Student: The target is a DUF4440 domain-containing protein from Exiguobacterium: MIFPLDGAVRHALTIDPTVWIFDDRKRNVEDLDRAVESDNDAYYAKMGKAWDDGLTQGSRVDHNKPMSRADKDAALRDSFAMPFAPFLQNAEPIATATHVSFYGETVLTLPIDEARSVYLQFSRDGKVLADGPVYVLHNQQVWRGVHHIAVRTEA

The starting design is a 63-residue minibinder: YSPEDVIDDYVGELYAHGDDFKDMNLDSLVELITRAYLIIQGTALSPGERRILRRRVEVYLAQ

How does it sit?

Tutor: Every structure and binding effect here comes from computation, not experiment. The binder's Y10, E13 and L14 in helix 1, and L32, I33, A36 and I40 in helix 2, gather around target F22. Its I39 touches target V19, and its loop residue H17 meets target I21 and F80. Binder E13, D20 and R35 form salt bridges with target K26, R77 and D16, respectively.

Student: Assume the first round introduces D19L into the binder. Is binding predicted to drop?

Tutor: Yes, it is predicted to drop sharply. This loop aspartate has no stable target contact, yet the leucine variant cannot be placed reliably. The contacts don't explain why.

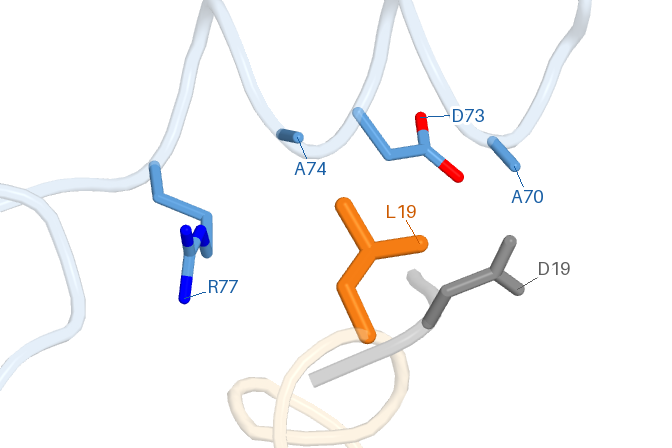
D19L near target D73, A74 and R77, with the old side chain gray, the new one orange and target residues blue. Each close-up shows one of several predicted models, with close polar atoms joined by dashes; some don't hold up in repeat predictions, and the text doesn't count them.

Student: If the current lead acquires I33V/I40A, which way would binding move?

Tutor: Far downward, most likely. Both helix 2 isoleucines rest against target F22, and I40 also meets target D23. The variant has no dependable pose, perhaps because shorter side chains cover the ring poorly.

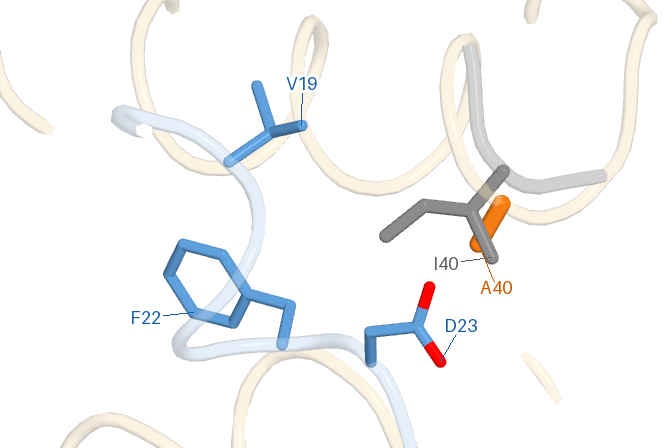
I40A beside target V19, F22 and D23.

Student: Is L32M/R35V expected to increase affinity?

Tutor: No, a large decrease is expected. In helix 2, L32 touches target F22, while R35 pairs with target D16 and hydrogen-bonds to target T18. Valine can make neither polar link, but the variant's placement is uncertain and methionine may contribute.

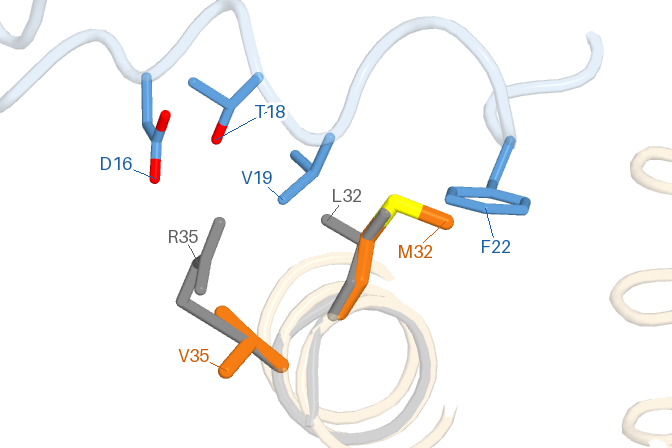
L32M/R35V beside target D16, T18, V19 and F22.

Student: How does E13L/F21I compare with the current lead?

Tutor: Its predicted affinity falls far short. Leucine cannot keep E13's salt bridge to target K26, and isoleucine replaces a loop ring that only grazes target I21. No reliable pose emerges, and either replacement could be responsible.

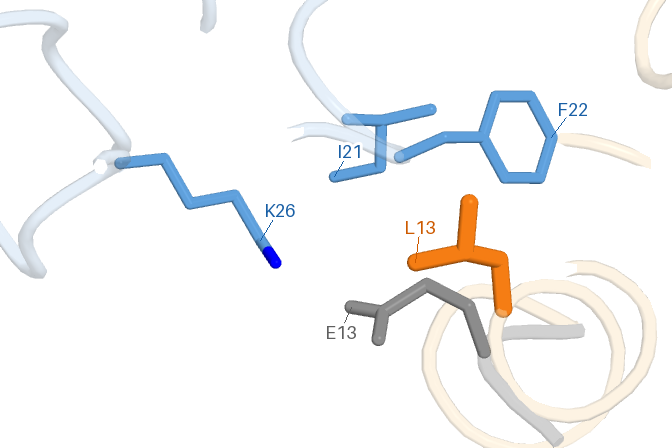
E13L beside target I21, F22 and K26.

Student: Is binding preserved, improved or reduced following A36F?

Tutor: Greatly reduced, in the prediction. A36 tucks its methyl group from helix 2 against target V19 and F22. A phenyl ring probably lacks room there, and the variant finds no convincing fit.

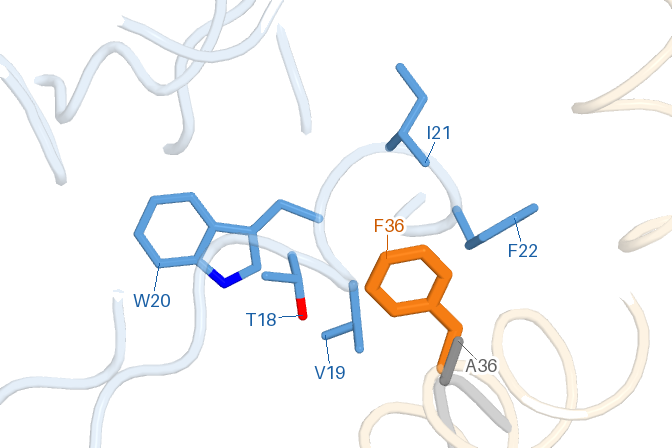
A36F beside target T18, V19 and F22.

Student: Should D20F bind worse than the current lead?

Tutor: No, it is predicted to bind far better, and becomes the current lead. This loop position trades its salt bridge to target R77 for packing against target I21, F122, S123, K127 and V128, plus a backbone-to-backbone hydrogen bond with target G126. The pose shifts, bringing binder F21 against target I21 and F22, and binder L32 against target T18. Burying the ring plausibly outweighs the lost charge pair.

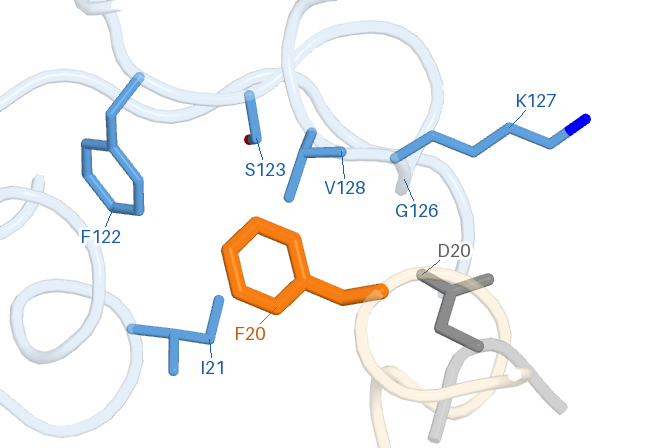
D20F among target I21, F122, S123, G126, K127 and V128.

Student: Suppose A16S/F21D is added. Is binding predicted to drop?

Tutor: Yes, a steep drop is predicted, with no trustworthy pose. A16 in helix 1 has no persistent contact, whereas F21 now lies against target I21 and F22. Putting a charge on that nonpolar patch is the likelier cause, though it isn't isolated.

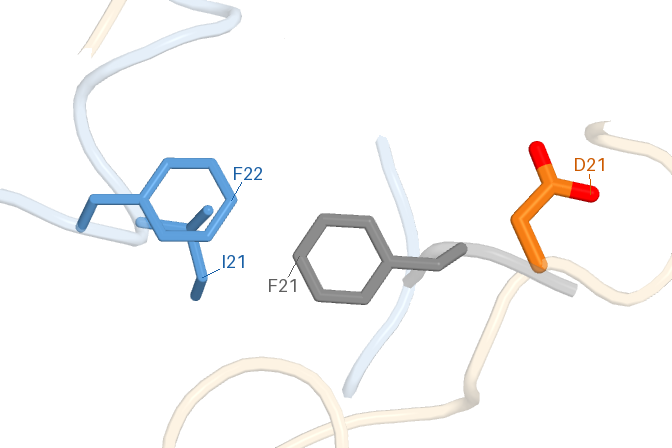
Binder F21D beside target I21 and F22.

Student: With F20A in the current lead, where would binding go?

Tutor: Downward, by the prediction. Alanine gives up the ring's packing and merely brushes target G126, while binder L32 loses target T18. That suggests nonpolar bulk matters here.

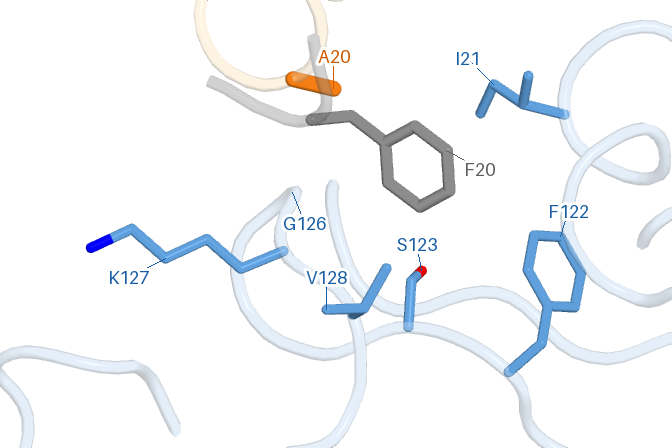
F20A among target I21, F122, G126 and V128.

Student: Is A16G/R35A expected to raise affinity?

Tutor: No, a large decrease is expected. Alanine loses R35's links to target D16 and T18, while G16, replacing an alanine without steady contacts, only skims target A75 and L76. The missing polar links may matter, and glycine may also loosen helix 1.

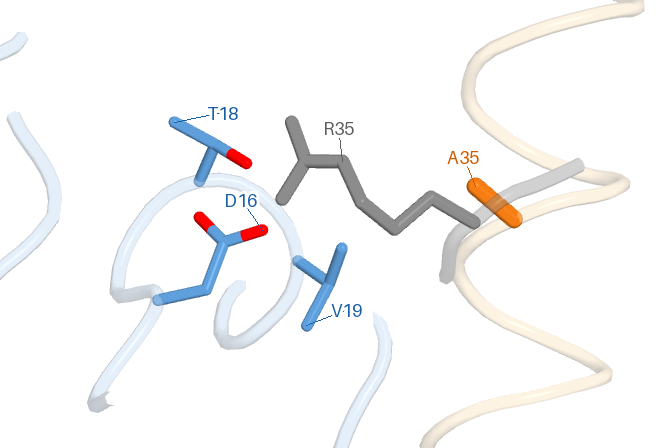
R35A beside target D16, T18 and V19.

Student: How does H17I/A36L measure up against the current lead?

Tutor: It falls well short in predicted affinity. H17 normally meets target I21 and F80, and A36 meets target V19 and F22, but this variant cannot be positioned confidently. Leucine may crowd the site, as suspected for A36F, although isoleucine could also disturb the loop.

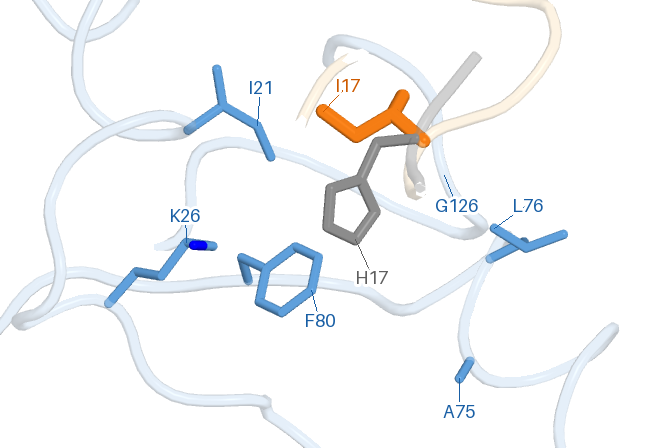
H17I beside target I21, L76 and F80.

Student: Does H17L/D19L preserve, improve or reduce binding?

Tutor: It greatly reduces predicted binding. L17 keeps histidine's partners, target I21 and F80. Position 19 goes from grazing target G126 and K127 to resting on target L76, and binder F20 loses target F122. Together, the leucines may pull the loop out of its preferred seat.

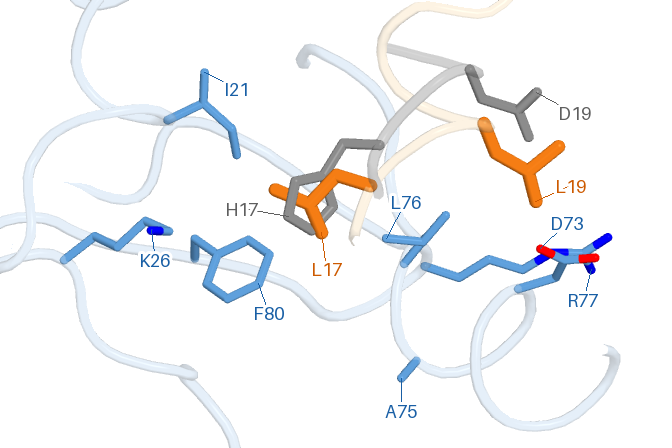
H17L/D19L beside target I21, L76 and F80.

Student: Should T43V weaken binding?

Tutor: No, predicted binding is about the same. Neither threonine nor the similarly sized valine makes a lasting target contact from this loop position. The replacement is not carried forward.

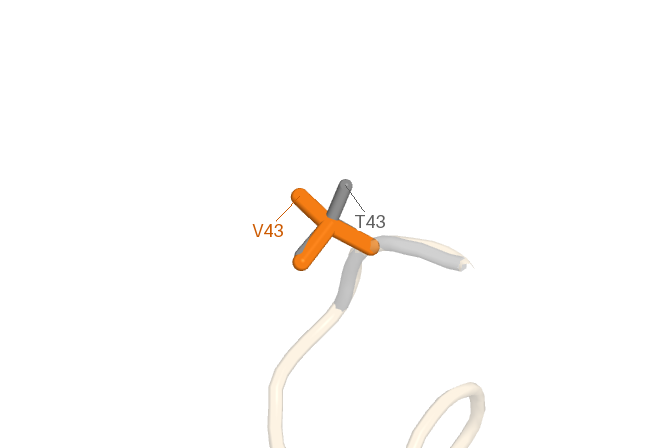
T43V, with no target residue close enough to draw.

Student: Assume H17W/L32D goes in. Is a drop predicted?

Tutor: Yes, a large one, and the pose becomes uncertain. Tryptophan adds bulk where H17 meets target I21 and F80, and aspartate puts a charge where L32 touches target T18 and F22. Either could be disruptive.

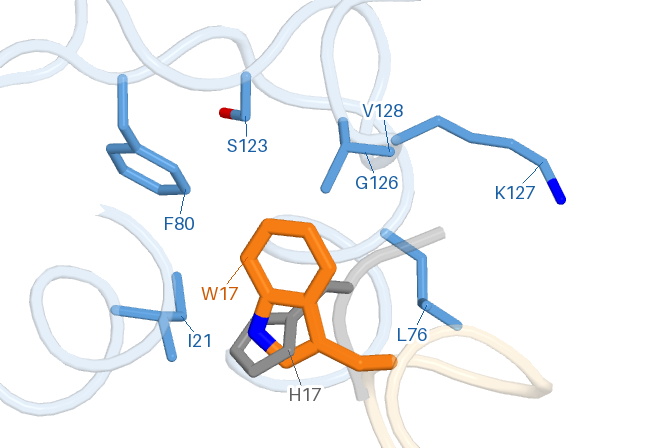
H17W near target I21, L76 and F80.

Student: If the current lead takes on Y1P/G18P, which way would binding move?

Tutor: Upward, according to the prediction, and both join D20F in the current lead. Neither loop position holds a target contact before or after, but binder D19 now settles against target K127. Proline restricts the backbone, so P18 may steady the loop bearing F20, though its effect cannot be separated from P1's.

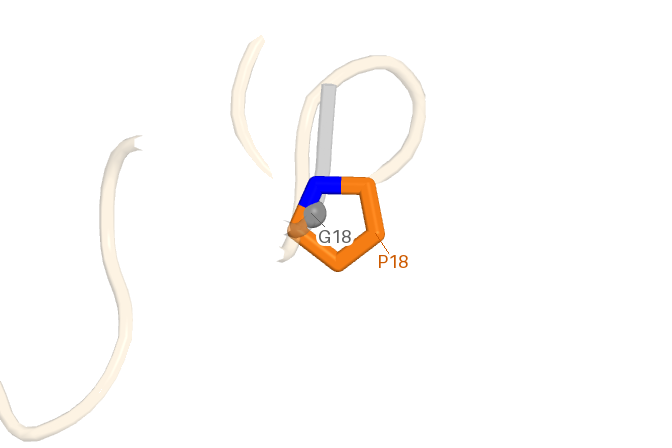
G18P, with no target residue within drawing range.

Student: Is I33F expected to increase affinity?

Tutor: No, a decrease is expected. Both side chains lean on target F22 from helix 2, so the contacts leave this unexplained. Isoleucine's shape may simply fit better.

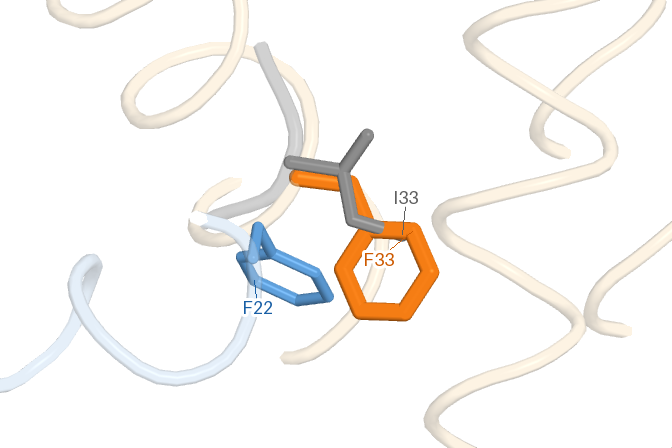
I33F beside target F22.

Student: How does R35K compare with the current lead?

Tutor: Its predicted affinity matches closely. Lysine keeps the salt bridge to target D16, loses the hydrogen bond to target T18 and gains packing against target V19. Positive charge seems to be the useful common feature. The current lead retains arginine.

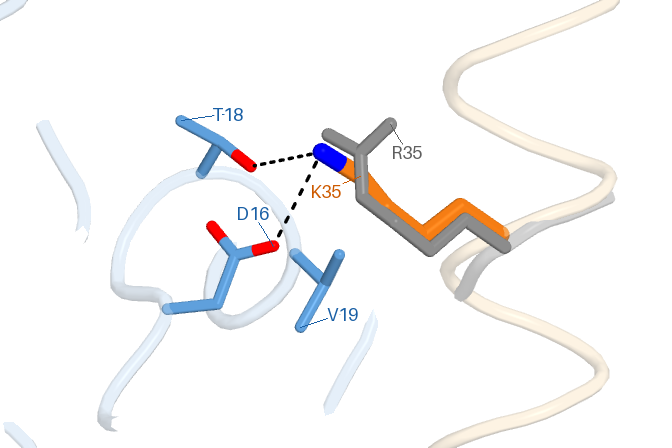
R35K beside target D16, T18 and V19.

Student: Is binding preserved, improved or reduced after L32P/I40V?

Tutor: Heavily reduced, as modelled. L32's packing against target T18 and F22 fades to glancing contact, V40 loses target F22 and D23, and binder I39 loses target V19. Proline may distort helix 2 and valine may lack reach, but their shares are unknown.

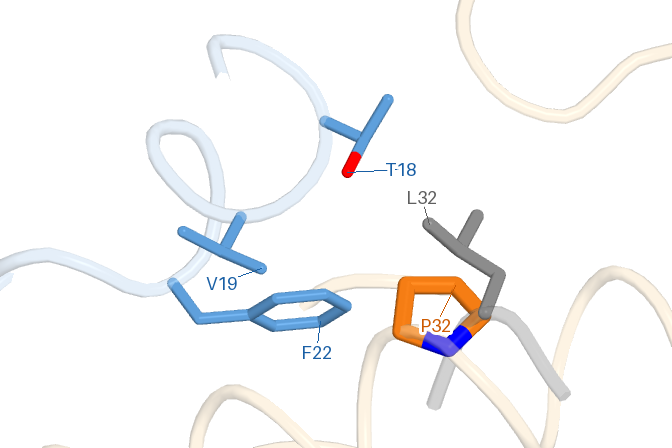
L32P beside target T18, V19 and F22.

Student: Which design ranks highest overall?

Tutor: Y1P/G18P/D20F, with a confidently modelled interface and far better predicted binding than the start: PSPEDVIDDYVGELYAHPDFFKDMNLDSLVELITRAYLIIQGTALSPGERRILRRRVEVYLAQ

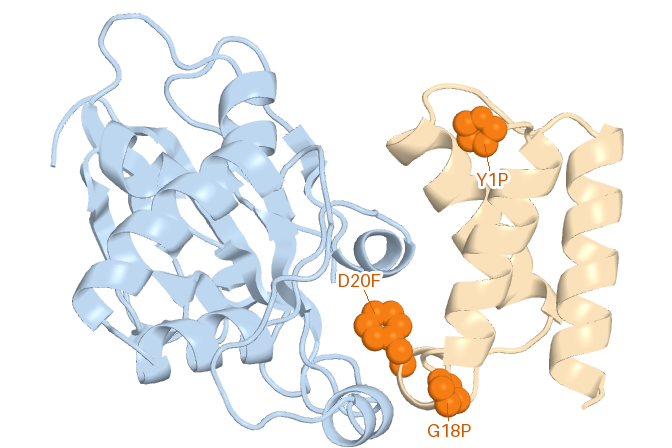
The final complex, with the target pale blue, the binder pale orange and the Y1P/G18P/D20F side chains as orange spheres.

Student: What does this target want from a binder?

Tutor: The predictions favor phenylalanine at binder position 20, reaching target I21, F122 and V128, and a close nonpolar fit around target F22. That fit involves binder Y10, L14, F21, L32, I33 and I40, with a small side chain at 36 and I39 alongside on target V19. They also favor arginine or lysine at 35 opposite target D16, and prolines at 1 and 18 taken together. Binder E13, facing target K26, and H17, facing target I21 and F80, seem worth keeping, though they change only in paired replacements.

The predictions disfavor phenylalanine at binder positions 33 and 36, alanine or aspartate at 20, and leucine at 19. Paired replacements also warn, less conclusively, against negative charge at 21 or 32, proline at 32 and a shorter side chain at 40.